# Tuning a nanobody against an SH3 domain-binding glutamic acid-rich-like protein

The target is SH3 domain-binding glutamic acid-rich-like protein 3 isoform X2, from Elasmobranchii.

Target sequence: MCPLSLSLSPSPHSWLVKSQQSEVTRVMDSKGIKYEMIDIAQNNSLKEEMRTKSGNPNALPPQIFNGEQHCGGYEDFVEAVETSDVRKFLKLD

Starting nanobody, numbered sequentially along the chain: DVQLVESGGGLVQPGGSLRLSCAASESLLSLGTMAWYRQGPGEQRELVAVITRRGRPLYADSVKGRFTISRDNAKNMVYLLMSNLRPEDTAVYYCNRIDGEPWGQGTQVTVSS

Predicted structure:
Amino acid sequence: MCPLSLSLSPSPHSWLVKSQQSEVTRVMDSKGIKYEMIDIAQNNSLKEEMRTKSGNPNALPPQIFNGEQHCGGYEDFVEAVETSDVRKFLKLD
Amino acid sequence: DVQLVESGGGLVQPGGSLRLSCAASESLLSLGTMAWYRQGPGEQRELVAVITRRGRPLYADSVKGRFTISRDNAKNMVYLLMSNLRPEDTAVYYCNRIDGEPWGQGTQVTVSS
Repeated sequence: MCPLSLSLSPSPHSWLVKSQQSEVTRVMDSKGIKYEMIDIAQNNSLKEEMRTKSGNPNALPPQIFNGEQHCGGYEDFVEAVETSDVRKFLKLD
Repeated sequence: DVQLVESGGGLVQPGGSLRLSCAASESLLSLGTMAWYRQGPGEQRELVAVITRRGRPLYADSVKGRFTISRDNAKNMVYLLMSNLRPEDTAVYYCNRIDGEPWGQGTQVTVSS
């Protein structure tokens, strides 16, 4: 079972969310990092869970979790990549 | 509430350029991702470009290659350099956080011969 999950969904800013989600998945795939995709458009409880677990009632996808722990969203992920801290960001160490 | 003051709009010929400015009343670092939106007559406000806190830009397909968003965190300024302007770029341009409120007055850009 993969501990990492990536919450995804369309949003009012669909080109933005699409672009950000694609970048996250592309980078994680290129680094060989396994994760489970959670499509929050399936039902409202998945969206509410994403927001509750991230501690932000207005959180937008993508959001990255390790089990129940929130790793961060797009901006946090990109920062971790730029500073070569991806494993720490994903709480894999 | 955050106050945002847009400026730099005007009348320009097709193919021309304009540089829009946005002054924020709070630290841009605190605001995080900043964006430019635009709204044409009778249209909904649409997202045009975003720039993350660390300066990573993203653009709508309709403006990619022609517009450049930038930010100066020290001056609390966000910019939109618009090149090769077309009549369909005519709109009131606004800056804000993603899904933020309130909105500024915007700055009018009119592209006409």

Every structure and every shift in binding here is a computed prediction, not a measurement.

## 1. Arg56→Asn, Ile98→Tyr

The binder's Arg56, in CDR2, forms salt bridges with target Glu23 and Glu82, hydrogen-bonds to Tyr74 and packs against Tyr74 and Val78. Its Ile98, in CDR3, rests on target Leu16.

Against the target, this mutant is predicted to perform far worse than the parent sequence, here the starting nanobody. No reliable binding mode emerges. Asparagine lacks arginine's charge and reach, and tyrosine may crowd Leu16, so either change could be responsible.

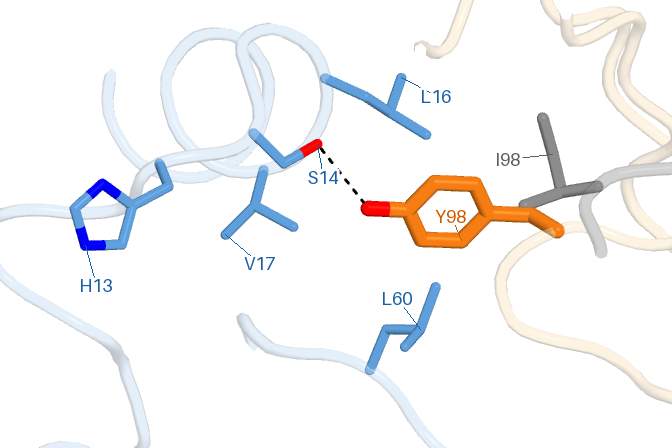
Ile98→Tyr near target Leu16, Val17 and Leu60, with the old side chain gray, the new one orange and target residues blue. Dashes in these pictures mark polar contacts in a single prediction; the discussion ignores those that don't recur across predictions.

## 2. Gly32→Lys, Thr33→Ser, Leu58→Asp, Tyr59→Asn

In the binder's CDR1, Gly32 has no lasting contact and Thr33 hydrogen-bonds to target Glu75. In CDR2, Leu58 lies against target Trp15, Leu16 and Gln20, while Tyr59 grazes Trp15.

The mutant's predicted affinity rises above the parent's, making it the new parent sequence. Lys32 forms a salt bridge with target Asp76, and Ser33 bonds to Glu75 through both backbone and side chain. Asp58 keeps only the Trp15 contact, which Asn59 still just brushes. Binder Arg53 gains a salt bridge to target Glu79, while Arg56 loses target Val78 and Glu82. Better pairing with the acidic helix plausibly explains the gain, though no single change is isolated.

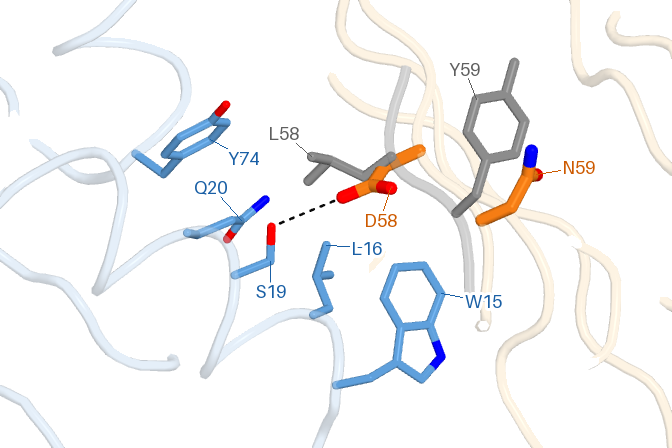
Leu58→Asp and Tyr59→Asn beside target Trp15, Leu16 and Gln20.

## 3. Arg53→His, Arg54→Lys, Asp58→Ile

All three positions are in CDR2. Arg53 makes a backbone hydrogen bond to target Glu75 and a salt bridge with Glu79. Arg54 packs on target Glu79 and pairs with Glu82, and Asp58 leans on target Trp15.

These changes sharply loosen the binder's predicted grip, leaving no dependable pose. Histidine is short and mostly uncharged, so losing the Glu79 bridge is a reasonable suspect.

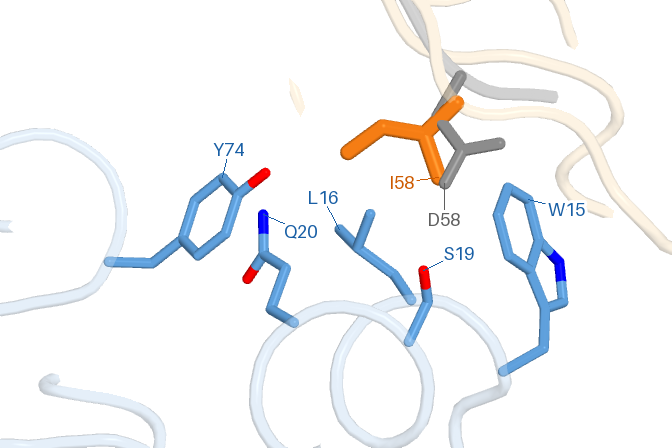
Asp58→Ile near target Trp15, Leu16 and Ser19.

## 4. Lys32→Gly, Ser33→Thr, Asp58→Phe, Asn59→Tyr

This restores three starting residues and puts a ring at position 58. In the parent, Lys32 and Ser33 hold target Asp76 and Glu75, while Asp58 and, faintly, Asn59 touch target Trp15.

The mutant performs worse than the parent sequence in the prediction. Phe58 packs broadly on target Trp15, Leu16, Gln20 and Tyr74, and Tyr59 skims Trp15. Binder Arg54 gains a backbone bond to target Glu75, and Arg56 packs on Val78. However, Gly32 loses Asp76, Thr33 hardly reaches Glu75, and Arg53 loses its Glu79 bridge. Extra hydrophobic packing apparently cannot replace those polar contacts.

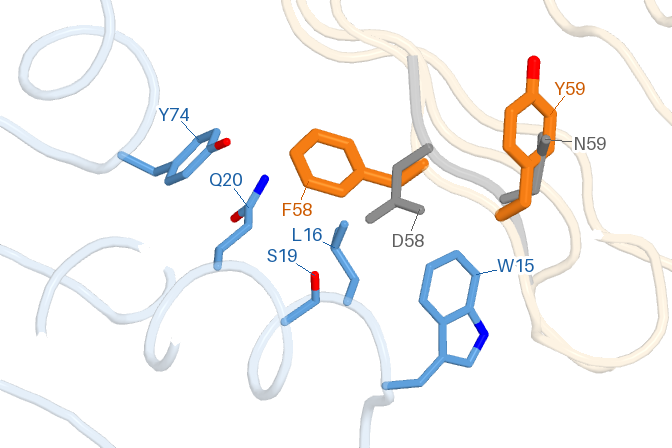
Asp58→Phe and Asn59→Tyr with target Trp15, Leu16, Gln20 and Tyr74.

## 5. Ser33→Trp, Arg53→Thr, Arg54→Lys, Asp99→Gln

The binder's Ser33, Arg53 and Arg54 engage target Glu75, Glu79 and Glu82. Its Asp99, in CDR3, sits against Asn58 in a target loop.

Predicted affinity sinks far below that of the parent sequence, and the model cannot place the binder with confidence. Tryptophan is probably too large for serine's spot, and threonine cannot form Arg53's salt bridge.

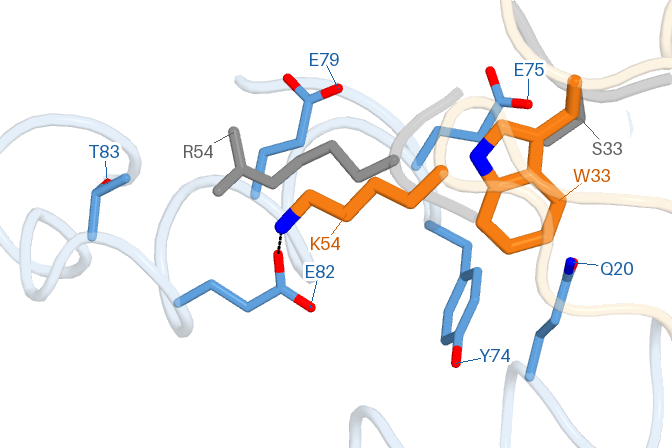
Ser33→Trp and Arg54→Lys near target Glu75, Glu79 and Glu82.

## 6. Ser33→Glu, Arg53→Tyr, Arg54→Gln

The binder's Ser33 hydrogen-bonds to target Glu75, and the two arginines pair with target Glu79 and Glu82.

With these changes the modelled grip is greatly weakened, and no convincing complex forms. Removing two positive charges and adding a negative one opposite an acidic helix likely turns attraction into repulsion.

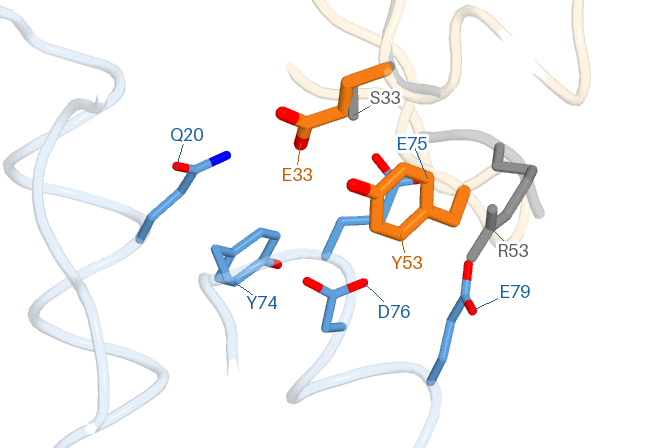
Arg53→Tyr and Ser33→Glu, overlaid on the parent's pose, near target Glu75, Asp76 and Glu79.

## 7. Leu29→Ala, Asp99→Asn, Gly100→Gln

The binder's Leu29 in CDR1 and Gly100 in CDR3 make no steady contact, while Asp99 packs against target Asn58.

This mutant is predicted to outperform the parent sequence and takes its place. Asn99 hydrogen-bonds to the backbone of target Asn58 and packs on target Leu60. Gln100 only brushes that loop, and Ala29 stays clear of the target. Unlike aspartate, asparagine can donate a side-chain hydrogen bond, which may explain the gain, although the other two changes could contribute.

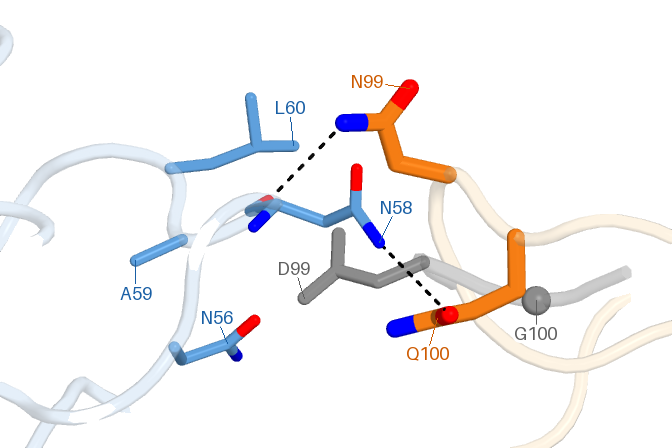
Asp99→Asn and Gly100→Gln beside target Asn56, Asn58 and Leu60.

## 8. Lys32→Arg, Arg54→Ser, Asn59→Tyr

The binder's Lys32 pairs with target Asp76, Arg54 contacts target Glu79 and Glu82, and Asn59 grazes target Trp15.

Predicted affinity stays about level with the parent sequence, which is retained. Arg32 preserves the Asp76 bridge, and Tyr59 remains marginal. Ser54 gives up the Glu82 bridge and only skims Glu75 and Glu82. This suggests that either long basic residue works at 32 and that Arg54 is dispensable, unless the other changes mask its loss.

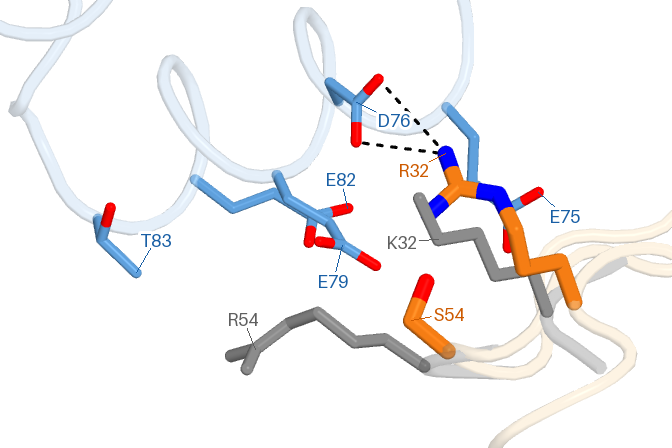
Arg54→Ser and Lys32→Arg along target Glu75, Asp76, Glu79 and Glu82.

## 9. Ser33→Tyr, Thr52→Ser, Asn99→Thr, Gln100→Leu

The binder's Ser33 bonds to target Glu75, and Thr52 in CDR2 packs against the same glutamate. Asn99 holds the target loop at Asn58 and Leu60, with Gln100 at its edge.

The four changes loosen the predicted grip severely, and no trustworthy pose remains. Tyrosine may crowd Glu75, while threonine may be too short to keep Asn99's hydrogen bond.

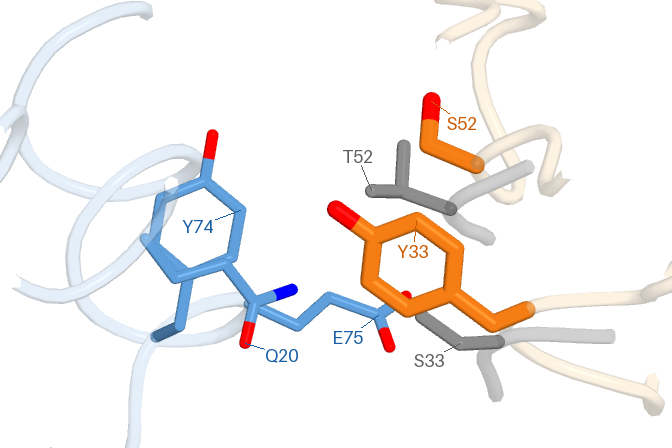
Ser33→Tyr and Thr52→Ser near target Gln20, Tyr74 and Glu75.

## 10. Pro57→Ala, Glu101→Thr

Neither the binder's Pro57 in CDR2 nor its Glu101 in CDR3 touches the target consistently.

The mutant is predicted to do better than the parent sequence, so both changes carry forward. Ala57 and Thr101 make no steady contact either, so their contacts don't explain the result. Alanine might let CDR2 relax, or shedding a negative charge might help near an acidic surface.

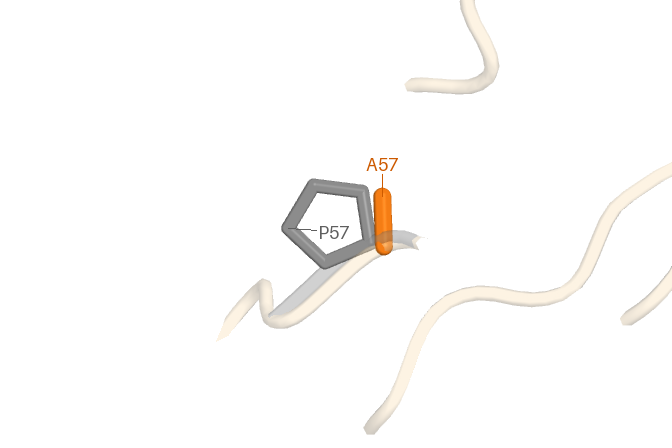
Pro57→Ala, with no target residue close enough to be drawn.

## 11. Arg56→Ser, Asp58→Pro, Ile98→Met

In the current parent, Arg56 pairs with target Glu23 and packs on Val78. Asp58 rests on target Trp15 and hydrogen-bonds to Ser19, while Ile98 contacts target Leu16.

Computed affinity falls far below the parent's, with no credible binding mode. Serine is unlikely to reach Glu23, and proline cannot bond to Ser19 as aspartate does and may distort the backbone. Methionine's part is unclear.

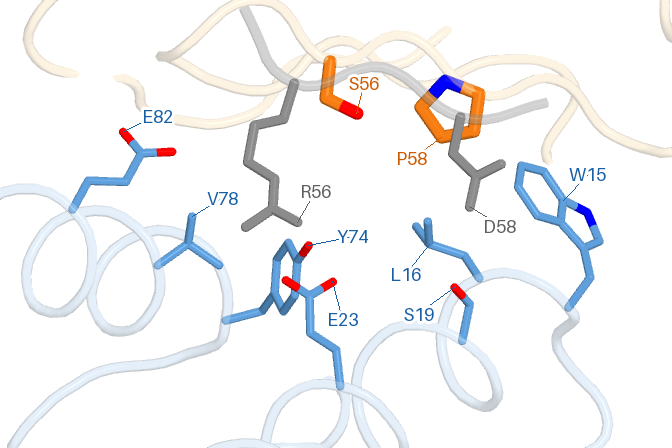
Arg56→Ser and Asp58→Pro near target Trp15, Ser19, Glu23 and Val78.

## 12. Arg56→Asn, Asp58→Leu, Asn59→Asp

The binder's Arg56 contacts target Glu23 and Val78, Asp58 contacts target Trp15 and Ser19, and Asn59 lightly touches Trp15.

These changes greatly slacken the predicted grip. Binder Asn56 loses Glu23 and merely grazes target Val78 and Glu82. Leu58 keeps Trp15 but loses Ser19, and Asp59 stays peripheral. Binder Asn99 also loses its bond to the target loop. Since the starting design accommodates Leu58, losing Arg56 seems the likelier cause of so large a drop.

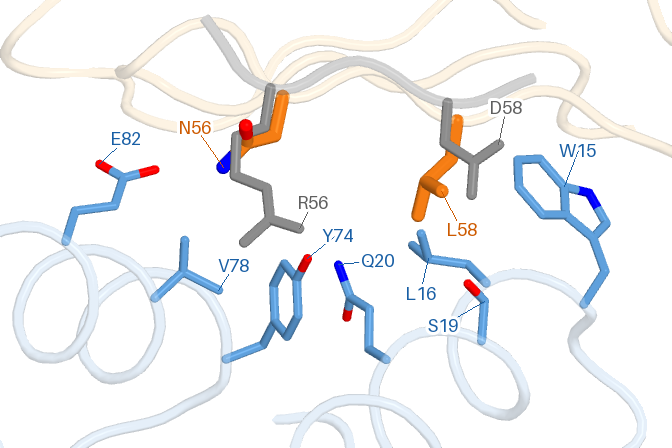
Asp58→Leu and Arg56→Asn beside target Trp15, Ser19, Val78 and Glu82.

## 13. Arg53→Leu, Arg54→Tyr, Arg56→Leu, Gln100→Asp

The three CDR2 arginines pair with target Glu79, Glu82 and Glu23, respectively. The binder's Gln100 brushes target Asn56 and Asn58.

Against the target, this mutant is expected to fare far worse than the parent sequence. The model finds no reliable pose, probably because uncharged replacements leave all three glutamates without partners. The added aspartate makes the binder more negative still.

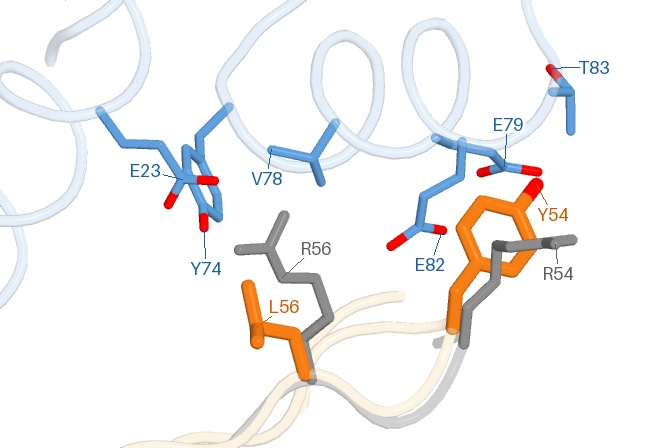
Arg54→Tyr and Arg56→Leu, overlaid on the parent's pose, near target Glu23, Glu79 and Glu82.

## 14. Ser33→Arg, Arg54→Lys

The binder's Ser33 bonds to target Glu75 through backbone and side chain, while Arg54 contacts target Glu79 and Glu82.

Predicted affinity drops well below that of the parent sequence, and the binder's placement becomes uncertain. Position 54 accepts serine in mutant 8, which points suspicion at Arg33. Its charge complements Glu75, but its bulk may not fit.

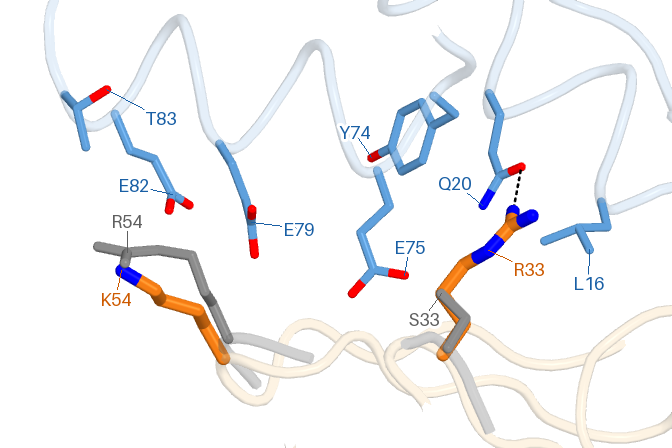
Ser33→Arg and Arg54→Lys near target Gln20, Glu75, Glu79 and Glu82.

## 15. Lys32→Asn, Asn59→Ile

The binder's Lys32 forms a salt bridge with target Asp76, and Asn59 just reaches target Trp15.

The pair of changes loosens the modelled grip substantially. Asn32 loses Asp76 and only brushes target Glu75, while Ile59 is as marginal as its predecessor. The missing salt bridge is the likeliest explanation, though isoleucine could have an indirect effect.

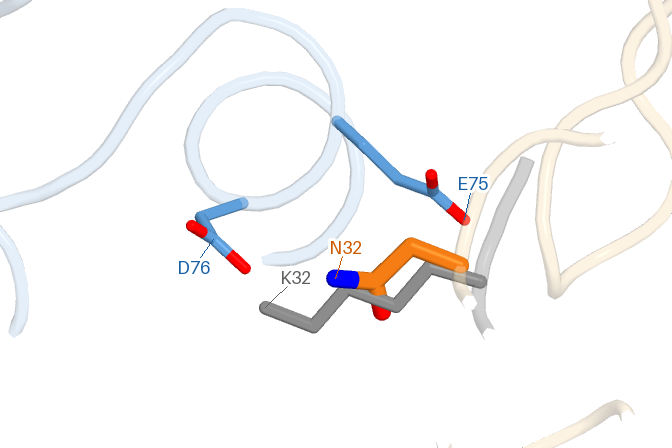
Lys32→Asn beside target Glu75 and Asp76.

## 16. Lys32→Gly, Arg54→Leu, Asn59→Tyr, Asn99→Gly

The binder's Lys32 and Arg54 pair with target Asp76 and Glu82. Asn59 skims target Trp15, and Asn99 holds target Asn58 and Leu60.

This mutant is predicted to perform much worse than the parent sequence and has no well-defined pose. Mutant 8 tolerates Tyr59 and the loss of Arg54, so the glycines are the stronger suspects, each removing a side chain that holds the target.

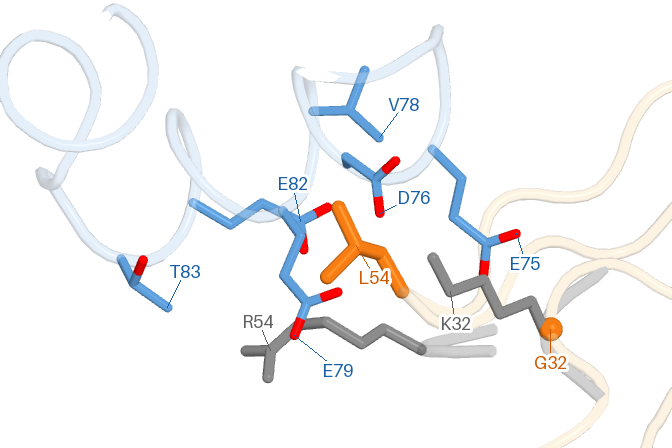
Arg54→Leu and Lys32→Gly, overlaid on the parent's pose, near target Asp76, Glu79 and Glu82.

## 17. Ser33→Arg, Ile98→Val

The binder's Ser33 hydrogen-bonds to target Glu75, and Ile98 packs on target Leu16.

The mutant's computed affinity sinks far below the parent's. Arg33 keeps the backbone bond to Glu75 and packs against it, but its side chain bonds to target Gln20 instead. Val98 scarcely reaches target Leu16 and Leu60, although binder Val50 picks up target Trp15. Arginine seems to overshoot its partner while valine falls short, and both may cost binding.

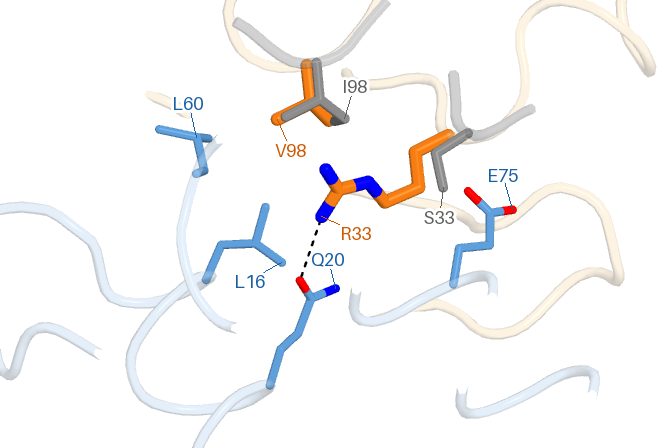
Ser33→Arg and Ile98→Val with target Leu16, Gln20, Leu60 and Glu75.

## What this target wants

The best design overall is mutant 10, which also carries the changes from mutants 2 and 7. It is predicted to bind far better than the starting nanobody, with moderate confidence in the modelled interface.

Final sequence: DVQLVESGGGLVQPGGSLRLSCAASESLASLKSMAWYRQGPGEQRELVAVITRRGRADNADSVKGRFTISRDNAKNMVYLLMSNLRPEDTAVYYCNRINQTPWGQGTQVTVSS

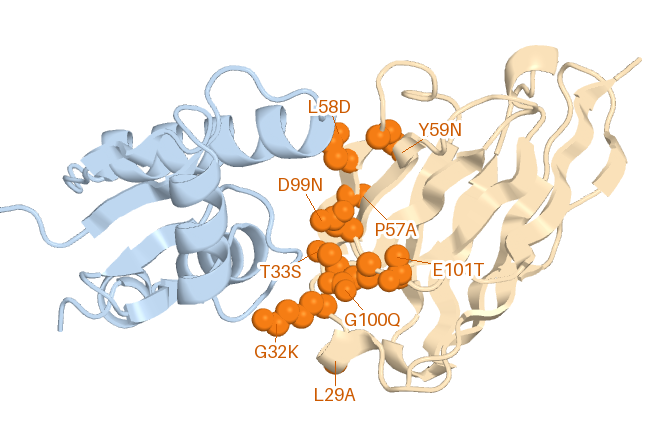
The final complex, with the target pale blue, the binder pale orange and side chains that differ from the start as orange spheres.

The predictions favor positive charge facing the target's acidic helices: lysine or arginine at binder position 32 for Asp76, Arg53 for Glu79 and Arg56 for Glu23. Arg54 pairs with target Glu82 but looks more negotiable. Position 33 appears to need a small hydroxyl side chain for target Glu75, preferably serine, with binder Thr52 packing alongside.

The target's Trp15 and Leu16 form a hydrophobic patch, covered by binder Leu47, Val50, Ala60 and Ile98. At its edge, binder Asp58 adds a hydrogen bond to target Ser19, and binder Asn99 supplies a donor for the backbone of target Asn58.

The predictions argue against bulky or charged residues at 33, removing the positive charge at 32, 53 or 56, and trading polar contacts for more hydrophobic packing. Every mutant that replaces Ile98 also fares badly. Because each mutant combines several changes, these preferences for individual positions remain inferences.